# Covering a helix and a strand edge with a minibinder

Let's begin with the surface our binder covers: a helix bearing both greasy and charged side chains, and beside it the exposed edge of a beta strand. It belongs to a putative pterin-4-alpha-carbinolamine dehydratase from Phycisphaerae.

Here is the target: MPPEKLTSTQLQDALKTLPEWVEAGEAVQRTFQFKDFAASMMFVDQVAKYAEEVQHHPDIMIRYSRVTLTSSTHDSGGITQNDVALAKRADEIAASIPWPQPAPGSGAPPQPAAEAEPKPPEKAGSGKKKKGG

And here is our starting minibinder, 75 residues long: MKLIKKIYNNPNLKFYLFKFGKDYYILIISKEDGDEYFTLGKSDKKDDDLQFKLYPYKSSKYSKIEKEAKDKVKN

This is the structural model for those sequences.
């Protein structure tokens, strides 16, 4: 059975405890800013492990040191307690990410991202709501 | 299956982009306390090193793709 979709009141109550998360359509969403690409990769790894463990998976958008998580429950047509739990876990993971030391002789962090400065597509008003952003 | 790019490559954490058929996949390989962990996700990015989406899916649904990706990186 699909999990139960939250009512608007239930969702607003949940979001009071998740001040960096916003309702975006039928999903909850937050953009995380990290010090560098290595930190964002560590974050994504931990989020992906949680998602597989609990069998609830967000969309993950990575733009260098920024990671946007968007979570909804498609089988329920909206936001459920699974999305709220994922949001809470993601906040905990982000708070626990140590700032990495430079990668020791790995062949491959794209340091060039910092030097070549990828031009993130400028945030052209994505239409997504951000609270406290 | 073809390895397209080592998006991130650190001894303890790797993100490798693969192409299989018309689709793209990212294999995440992490080491923690001597153990290796593998997580696979579908990606829709083709050309931008620093922008990609990861779409979660059940490992059982994509177990062949995960196995092929793992085999590719062990060599």
């Amino acid at each position: 059975m699909p999990p139960e979709k939250l009512t608007s009141t239930q969702l607003q109550d949940a979001l009071k405890t998740l001040p960096e998360w916003v309702e975006a359509g039928e999903a909850v969403q937050r953009t995380f800013q990290f010090k560098d690409f290595a930190a964002s990769m560590m974050f994504v790894d931990q989020v992906a492990k949680y998602a597989e463990e609990v069998q609830h998976h967000p969309d993950i958008m990575i733009r260098y040191s920024r990671v946007t998580l968007t979570s909804s429950t498609h089988d329920s047509g909206g936001i459920t307690q699974n999305d709220v739990a994922l949001a809470k876990r993601a906040d905990e993971i982000a708070a626990s990410i140590p700032w990495p030391q430079p990668a020791p002789g790995s062949g491959a962090p794209p340091q060039p991202a910092a030097e070549a400065e990828p031009k993130p597509p400028e945030k052209a008003g994505s239409g997504k709501k951000k609270k406290g952003g | 299956m073809k390895l397209i790019k080592k998006i991130y490559n650190n001894p303890n954490l790797k993100f490798y982009l693969f192409k299989f058929g018309k689709d793209y996949y990212i294999l995440i390989i992490s080491k923690e306390d001597g153990d290796e962990y593998f997580t696979l996700g579908k990606s829709d990015k083709k050309d931008d090193d620093l922008q990609f989406k990861l779409y979660p899916y059940k490992s059982s649904k994509y177990s062949k793709i995960e196995k092929e990706a793992k085999d590719k990186v062990k060599n």

The binder lays its sheet across the target's helix, from Phe37 to Lys49, and pairs its fifth strand with the target's Ile60 and Ile62. All structures and outcomes here are computed rather than measured, so they may be mistaken.

Each mutant is built on the best design so far. The residues that change are always the binder's, and the ones they touch are the target's.

## Tyr8 to Phe, Thr39 to Ile

Tyr8 rests on the target's Phe37, Ala38 and Met41, and Thr39 on Ala48. Binding is evaluated for this less polar pair, which is predicted to hurt it. Phe8 keeps the same partners and Ile39 adds Lys49, so the contacts don't explain the loss.

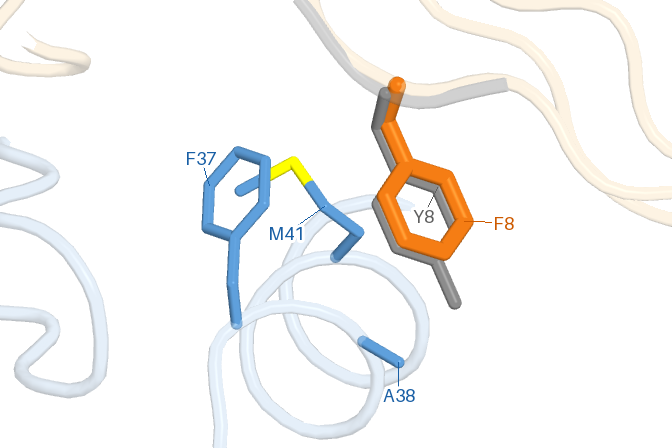
Tyr8 to Phe, old side chain gray and new orange, with target Phe37, Ala38 and Met41 in blue. Throughout, dashed lines are the polar contacts of just the one model drawn; some don't hold up in repeat predictions, and the text doesn't count them.

## Ile28 to His, Lys53 to Phe

Ile28 touches Asp45 on the helix, while Lys53 lies against Met61 on the strand. As far as predicted binding goes, these rings are highly detrimental. The binder finds no reliable placement, perhaps because they fit poorly.

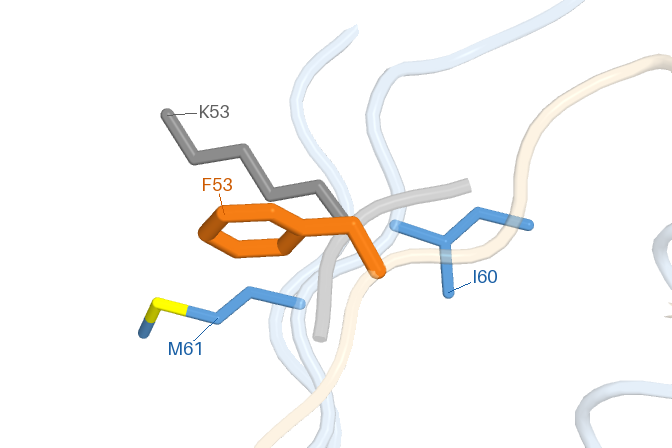
Lys53 to Phe, beside target Ile60 and Met61.

## Tyr8 to Asp, Tyr37 to Gln

Tyr8 covers the patch around the target's Phe37, and the binder's Tyr37 leans on Lys49. When these changes enter the best design so far, modelled binding is greatly weakened. No dependable complex emerges; a charge on that greasy patch may be costly.

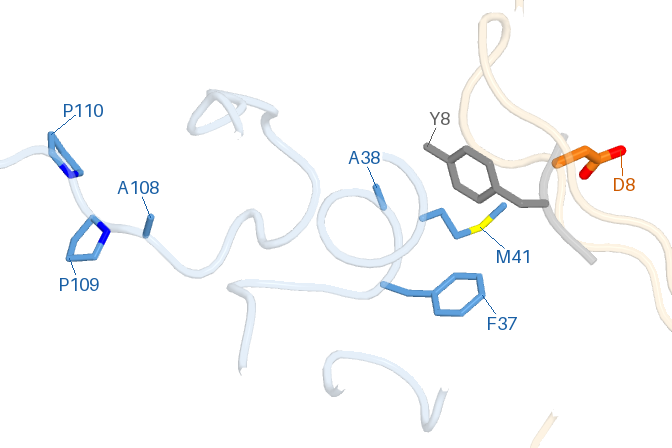
Tyr8 to Asp, near target Phe37, Ala38 and Met41.

## Asn9 to Val, Phe15 to Leu, Phe52 to Ile

Asn9 has no regular partner, but Phe15 touches Met41, Val44 and Asp45, and Phe52 touches Met41 and Ile62. After these changes, the expected affinity is far lower. The docking becomes uncertain, possibly because smaller side chains leave Met41 poorly covered.

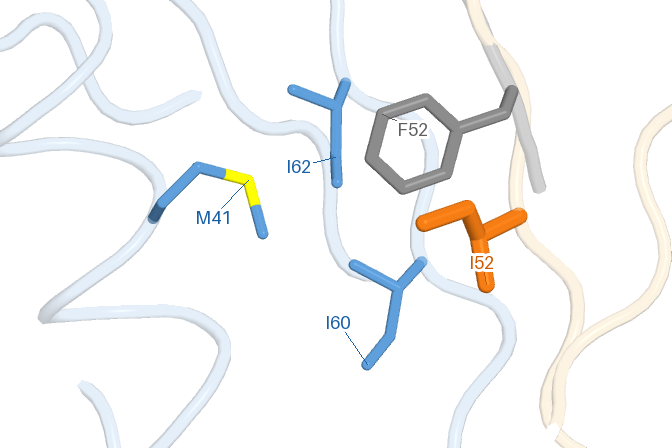
Phe52 to Ile, with target Met41, Ile60 and Ile62.

## Gln51 to Arg, Leu54 to Met

Gln51 lies against Arg63, and Leu54 touches Ile60 and hydrogen-bonds to its backbone. With both changes applied, binding is predicted to be reduced. Met54 reaches Ala48, His57 and Ile60 but loses the backbone bond, while Arg51 meets Met61 and sits near Arg63. Charge repulsion and poorer strand pairing could each contribute.

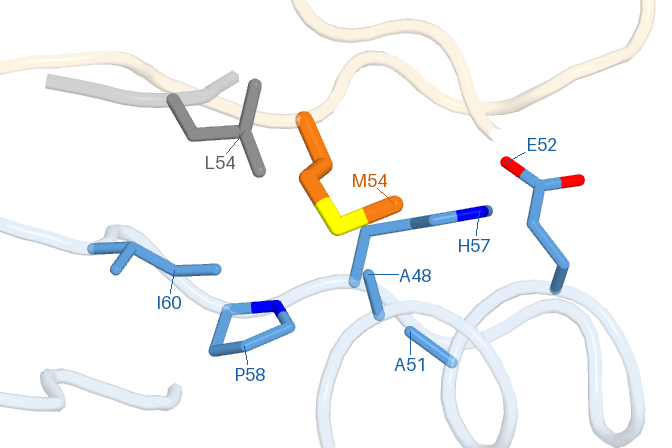
Leu54 to Met, among target Ala48, His57 and Ile60.

## Asn9 to Tyr, Leu50 to Arg

Asn9 makes no lasting contact, whereas Leu50, in a loop, touches Tyr64 and bonds to its backbone. When we evaluate this pair, it badly hurts computed binding. With no trustworthy complex to inspect, we can only suspect that arginine disturbs the loop.

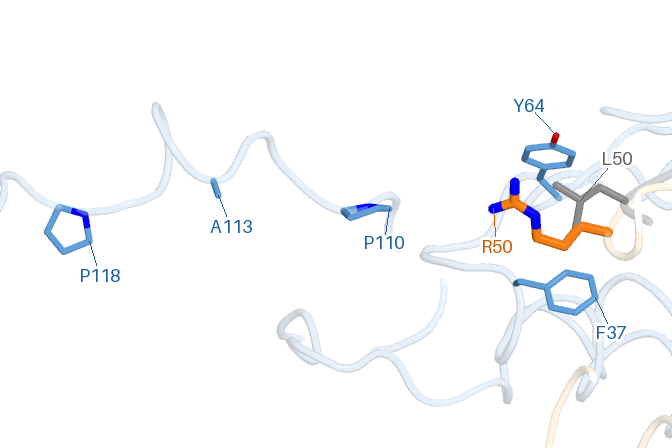
Leu50 to Arg, near target Phe37 and Tyr64.

## Tyr8 to Ser, Glu32 to Asp, Leu50 to Phe

Tyr8 sits on the helix, Glu32 forms a salt bridge with Lys49, and Leu50 meets Tyr64. For binding the target, this trio is predicted to be very harmful. The binder's position is unresolved. Serine may uncover the greasy patch, and the shorter acid may fall short of Lys49.

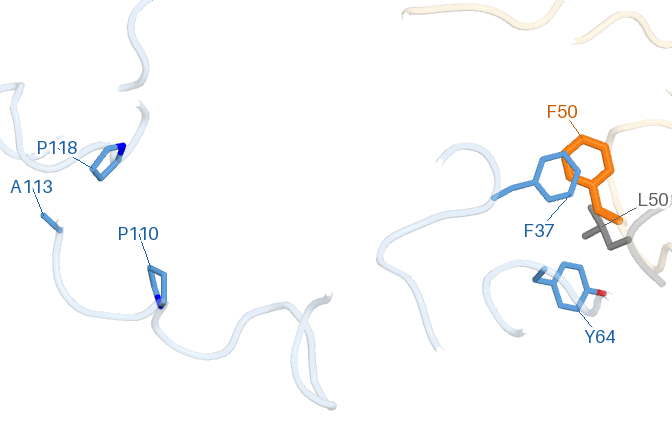
Leu50 to Phe, near target Phe37 and Tyr64.

## Pro11 to Asn, Gln51 to Pro, Tyr55 to Trp

Pro11 has no consistent partner, Gln51 touches Arg63, and Tyr55 grazes Asp59. When these changes are introduced, predicted binding is sharply weakened, and no clear arrangement appears. Proline just ahead of the pairing strand might distort its backbone.

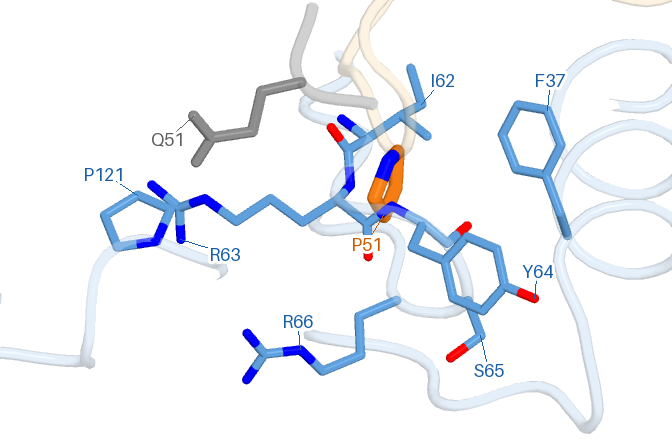
Gln51 to Pro, overlaid on the earlier pose by target Ile62, Arg63 and Tyr64.

## Lys53 to Tyr, Tyr55 to Val

Both sit on the pairing strand, Lys53 against Met61 and Tyr55 just brushing Asp59. After these changes, the computed affinity is much lower. The model cannot place the binder with confidence, and since both new residues normally suit strands, the cause is unclear.

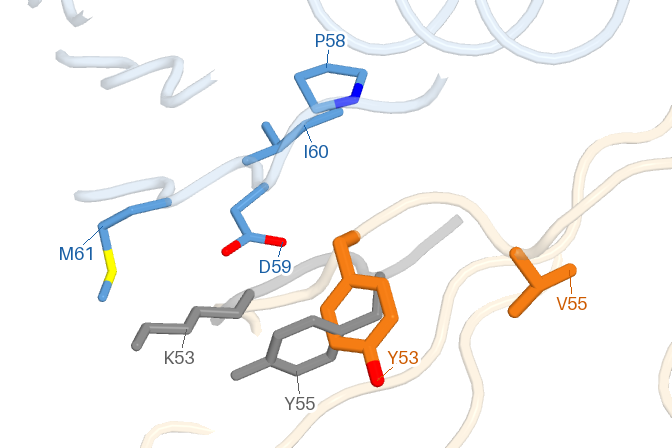
Lys53 to Tyr and Tyr55 to Val, overlaid on the earlier pose by target Asp59 and Met61.

## Tyr8 to Phe, Phe52 to Tyr

Both rings touch Met41; one loses a hydroxyl and the other gains one. With this exchange applied, binding is expected to be roughly maintained, and we keep the starting design. Phe8 holds its contacts, while Tyr52 retains only the backbone bond to Ile62. This hints that position 8 can spare its hydroxyl, and that Ile39 may have been the trouble in our first mutant.

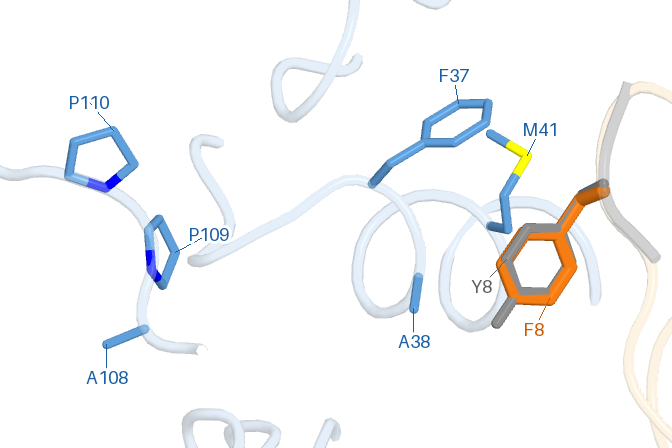
Tyr8 to Phe, against target Phe37, Ala38 and Met41.

## Leu13 to Ile, Ile28 to Tyr, Lys53 to Met

Leu13 spans Met41, Met42 and Asp45, Ile28 also meets Asp45, and Lys53 meets Met61. Binding is evaluated for this set, which hurts it severely in the prediction. No convincing complex forms; altered branching and extra bulk could crowd the helix.

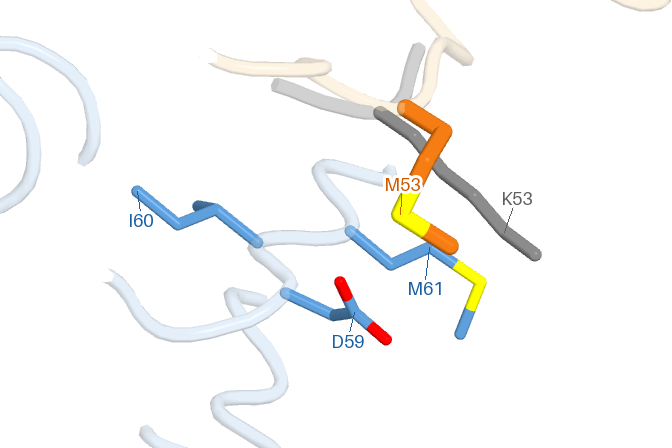
Lys53 to Met, beside target Asp59, Ile60 and Met61.

## Tyr8 to Pro, Ile28 to Arg, Tyr57 to Arg

Tyr8 covers the greasy end of the helix, Ile28 touches Asp45, and Tyr57 skims Glu52. As far as modelled binding goes, the combination is strongly detrimental. The placement is unreliable, plausibly because proline removes a ring and disrupts the binder's first strand.

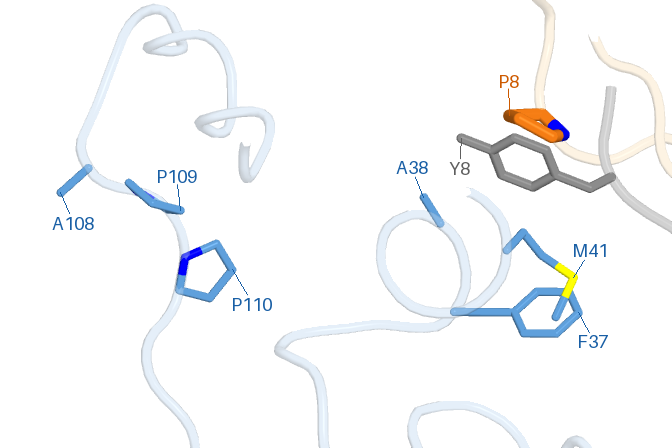
Tyr8 to Pro, near target Phe37, Ala38 and Met41.

## Tyr37 to Arg, Gly41 to Phe

On the binder's fourth strand, Tyr37 leans on Lys49 and Gly41 has no stable contact. When these changes enter the best design so far, predicted binding is improved, and we carry both forward.

Look at what each does. Arg37 forms a salt bridge with Asp45, though it stays against the positive Lys49. Phe41 reaches Ala48 and Ile60, probably filling a hydrophobic gap between helix and strand. The binder shifts, Leu54 gains Ile62, and Ser30 loses its hydrogen bond to Lys49. Either change, or both, could account for the gain.

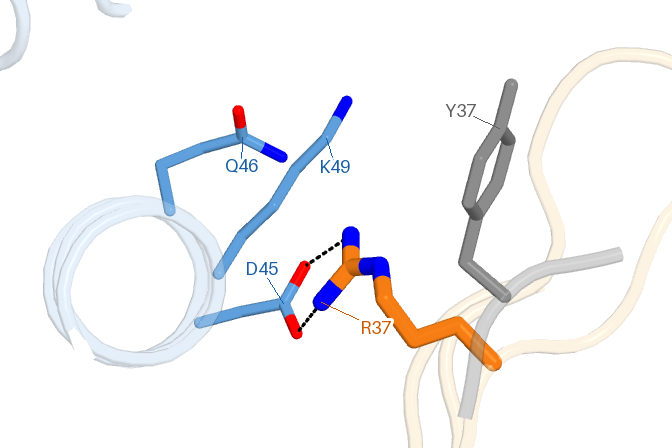
Tyr37 to Arg, with target Asp45, Gln46 and Lys49.

## Thr39 to Ile, Gln51 to Glu, Phe52 to Tyr

In the shifted complex, Thr39 touches Ala48 and Glu52, Gln51 meets Arg63 and hydrogen-bonds to Tyr64, and Phe52 contacts Phe37, Met41 and Ile62. After these changes, the predicted affinity is higher, making this the best design so far.

Ile39 keeps the same partners, and Glu51 lies against Met61 and Arg63, where a negative charge plausibly helps. Tyr52 keeps only its backbone bond to Ile62, and Leu50 loses Phe37 and its bond to Tyr64. Notice that Ile39 earlier belonged to a losing mutant, so its surroundings may matter.

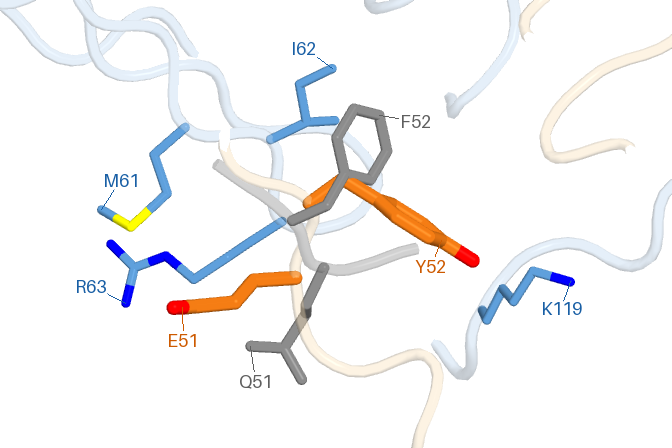
Phe52 to Tyr and Gln51 to Glu, along target Met61, Ile62 and Arg63.

## Ile28 to Tyr, Phe41 to Arg, Glu51 to Val

Ile28 meets Asp45, Phe41 now nestles against Ala48, His57 and Ile60, and Glu51 touches Met61 and Arg63. With these changes applied, expected binding is drastically reduced. No credible docking remains, and burying arginine in that largely nonpolar spot is one likely problem.

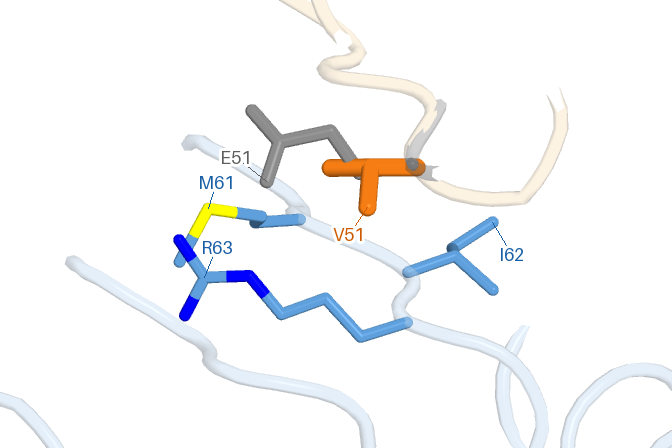
Glu51 to Val, beside target Met61, Ile62 and Arg63.

## Asn9 to Trp, Phe15 to Val

Asn9 still lacks a partner, while Phe15 covers Met41 and Val44. We evaluate this pair, and it hurts modelled binding. Trp9 finds no steady partner, and Val15 reaches only Met41. The binder shifts, parting Leu13 from Met42 and Ile28 from Asp45, which suggests that the ring helps seat the sheet.

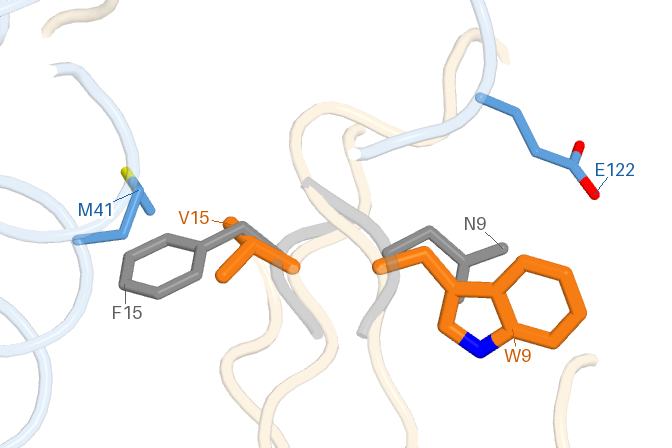
Phe15 to Val and Asn9 to Trp, with target Met41 and Glu122.

## Ile39 to Tyr, Phe41 to Tyr, Leu54 to Tyr

Ile39 and Phe41 share Ala48, and Leu54 lies on Ile60 and Ile62. For binding the target, these tyrosines are computed to be very damaging. The binder has no well-defined position, perhaps because this snug region cannot take extra bulk and hydroxyls.

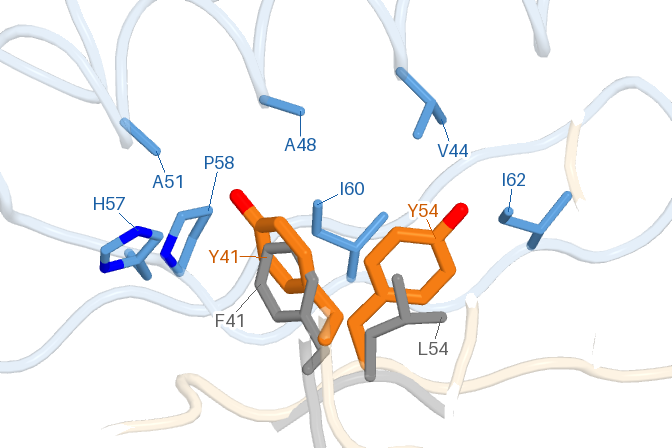
Leu54 to Tyr and Phe41 to Tyr, among target Ala48, His57, Ile60 and Ile62.

## Lys5 to Gln, Lys6 to Glu

Neither of these first-strand lysines steadily touches the target. When the changes are introduced, predicted binding is left essentially unchanged, and we don't keep them. The binder shifts and Tyr52 settles against Ile62, but the new residues stay out of contact, which probably explains the indifference.

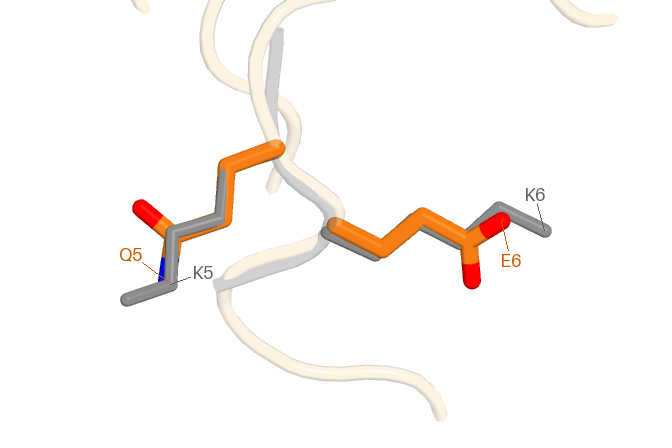
Lys5 to Gln and Lys6 to Glu, with no target residue near enough to draw.

## Tyr8 to Arg, Asp49 to Ile

Tyr8 still covers Phe37, Ala38 and Met41, and Asp49, in a loop, only grazes Tyr64. After these changes, the modelled affinity is far lower. The complex is again uncertain, consistent with that patch preferring a ring to a charge.

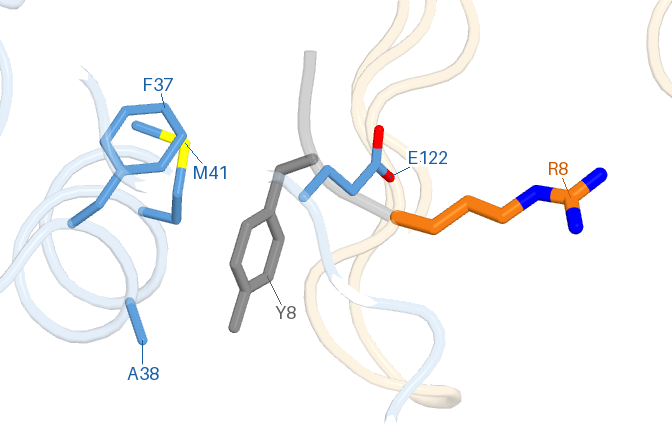
Tyr8 to Arg, overlaid on the earlier pose by target Phe37, Ala38 and Met41.

## What this target wants

Our best design overall carries Tyr37 to Arg, Thr39 to Ile, Gly41 to Phe, Gln51 to Glu and Phe52 to Tyr. It is predicted to bind far better than the start, with a confidently modelled interface.

Here is its sequence: MKLIKKIYNNPNLKFYLFKFGKDYYILIISKEDGDERFILFKSDKKDDDLEYKLYPYKSSKYSKIEKEAKDKVKN

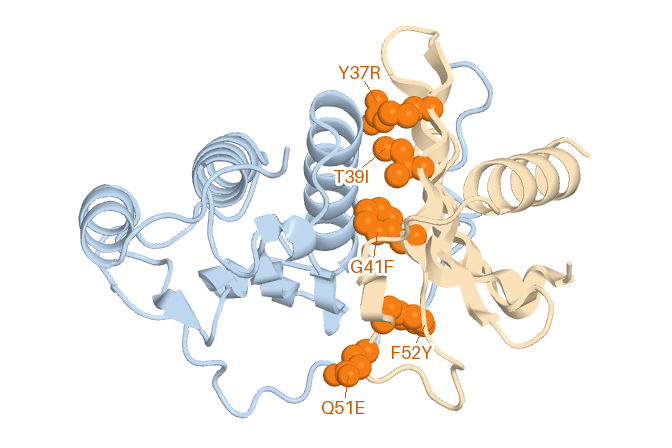
The whole final complex, with the target pale blue, the binder pale orange and the changed side chains as orange spheres.

So what do the predictions favor? Around the target's Met41, they favor hydrophobic cover: aromatic rings at binder positions 8 and 15, with leucine at 13. Farther along the helix they favor opposite charges, binder Arg37 for Asp45 and Glu32 for Lys49. Between helix and strand they favor the binder's nonpolar Phe41 and Leu54, with Ile39 accepted alongside. At the strand edge, they favor backbone bonds from binder positions 52 and 54 to Ile62 and Ile60, and an acid at 51 near Arg63.

The predictions argue against losing the ring at binder position 8, shrinking 15, enlarging 28, replacing Lys53 with a greasy residue, or putting arginine at 41 or 51. Prolines at 8 and 51 also turn up only in poorly faring mutants. Every mutant combines changes, though, so each of these preferences remains an inference.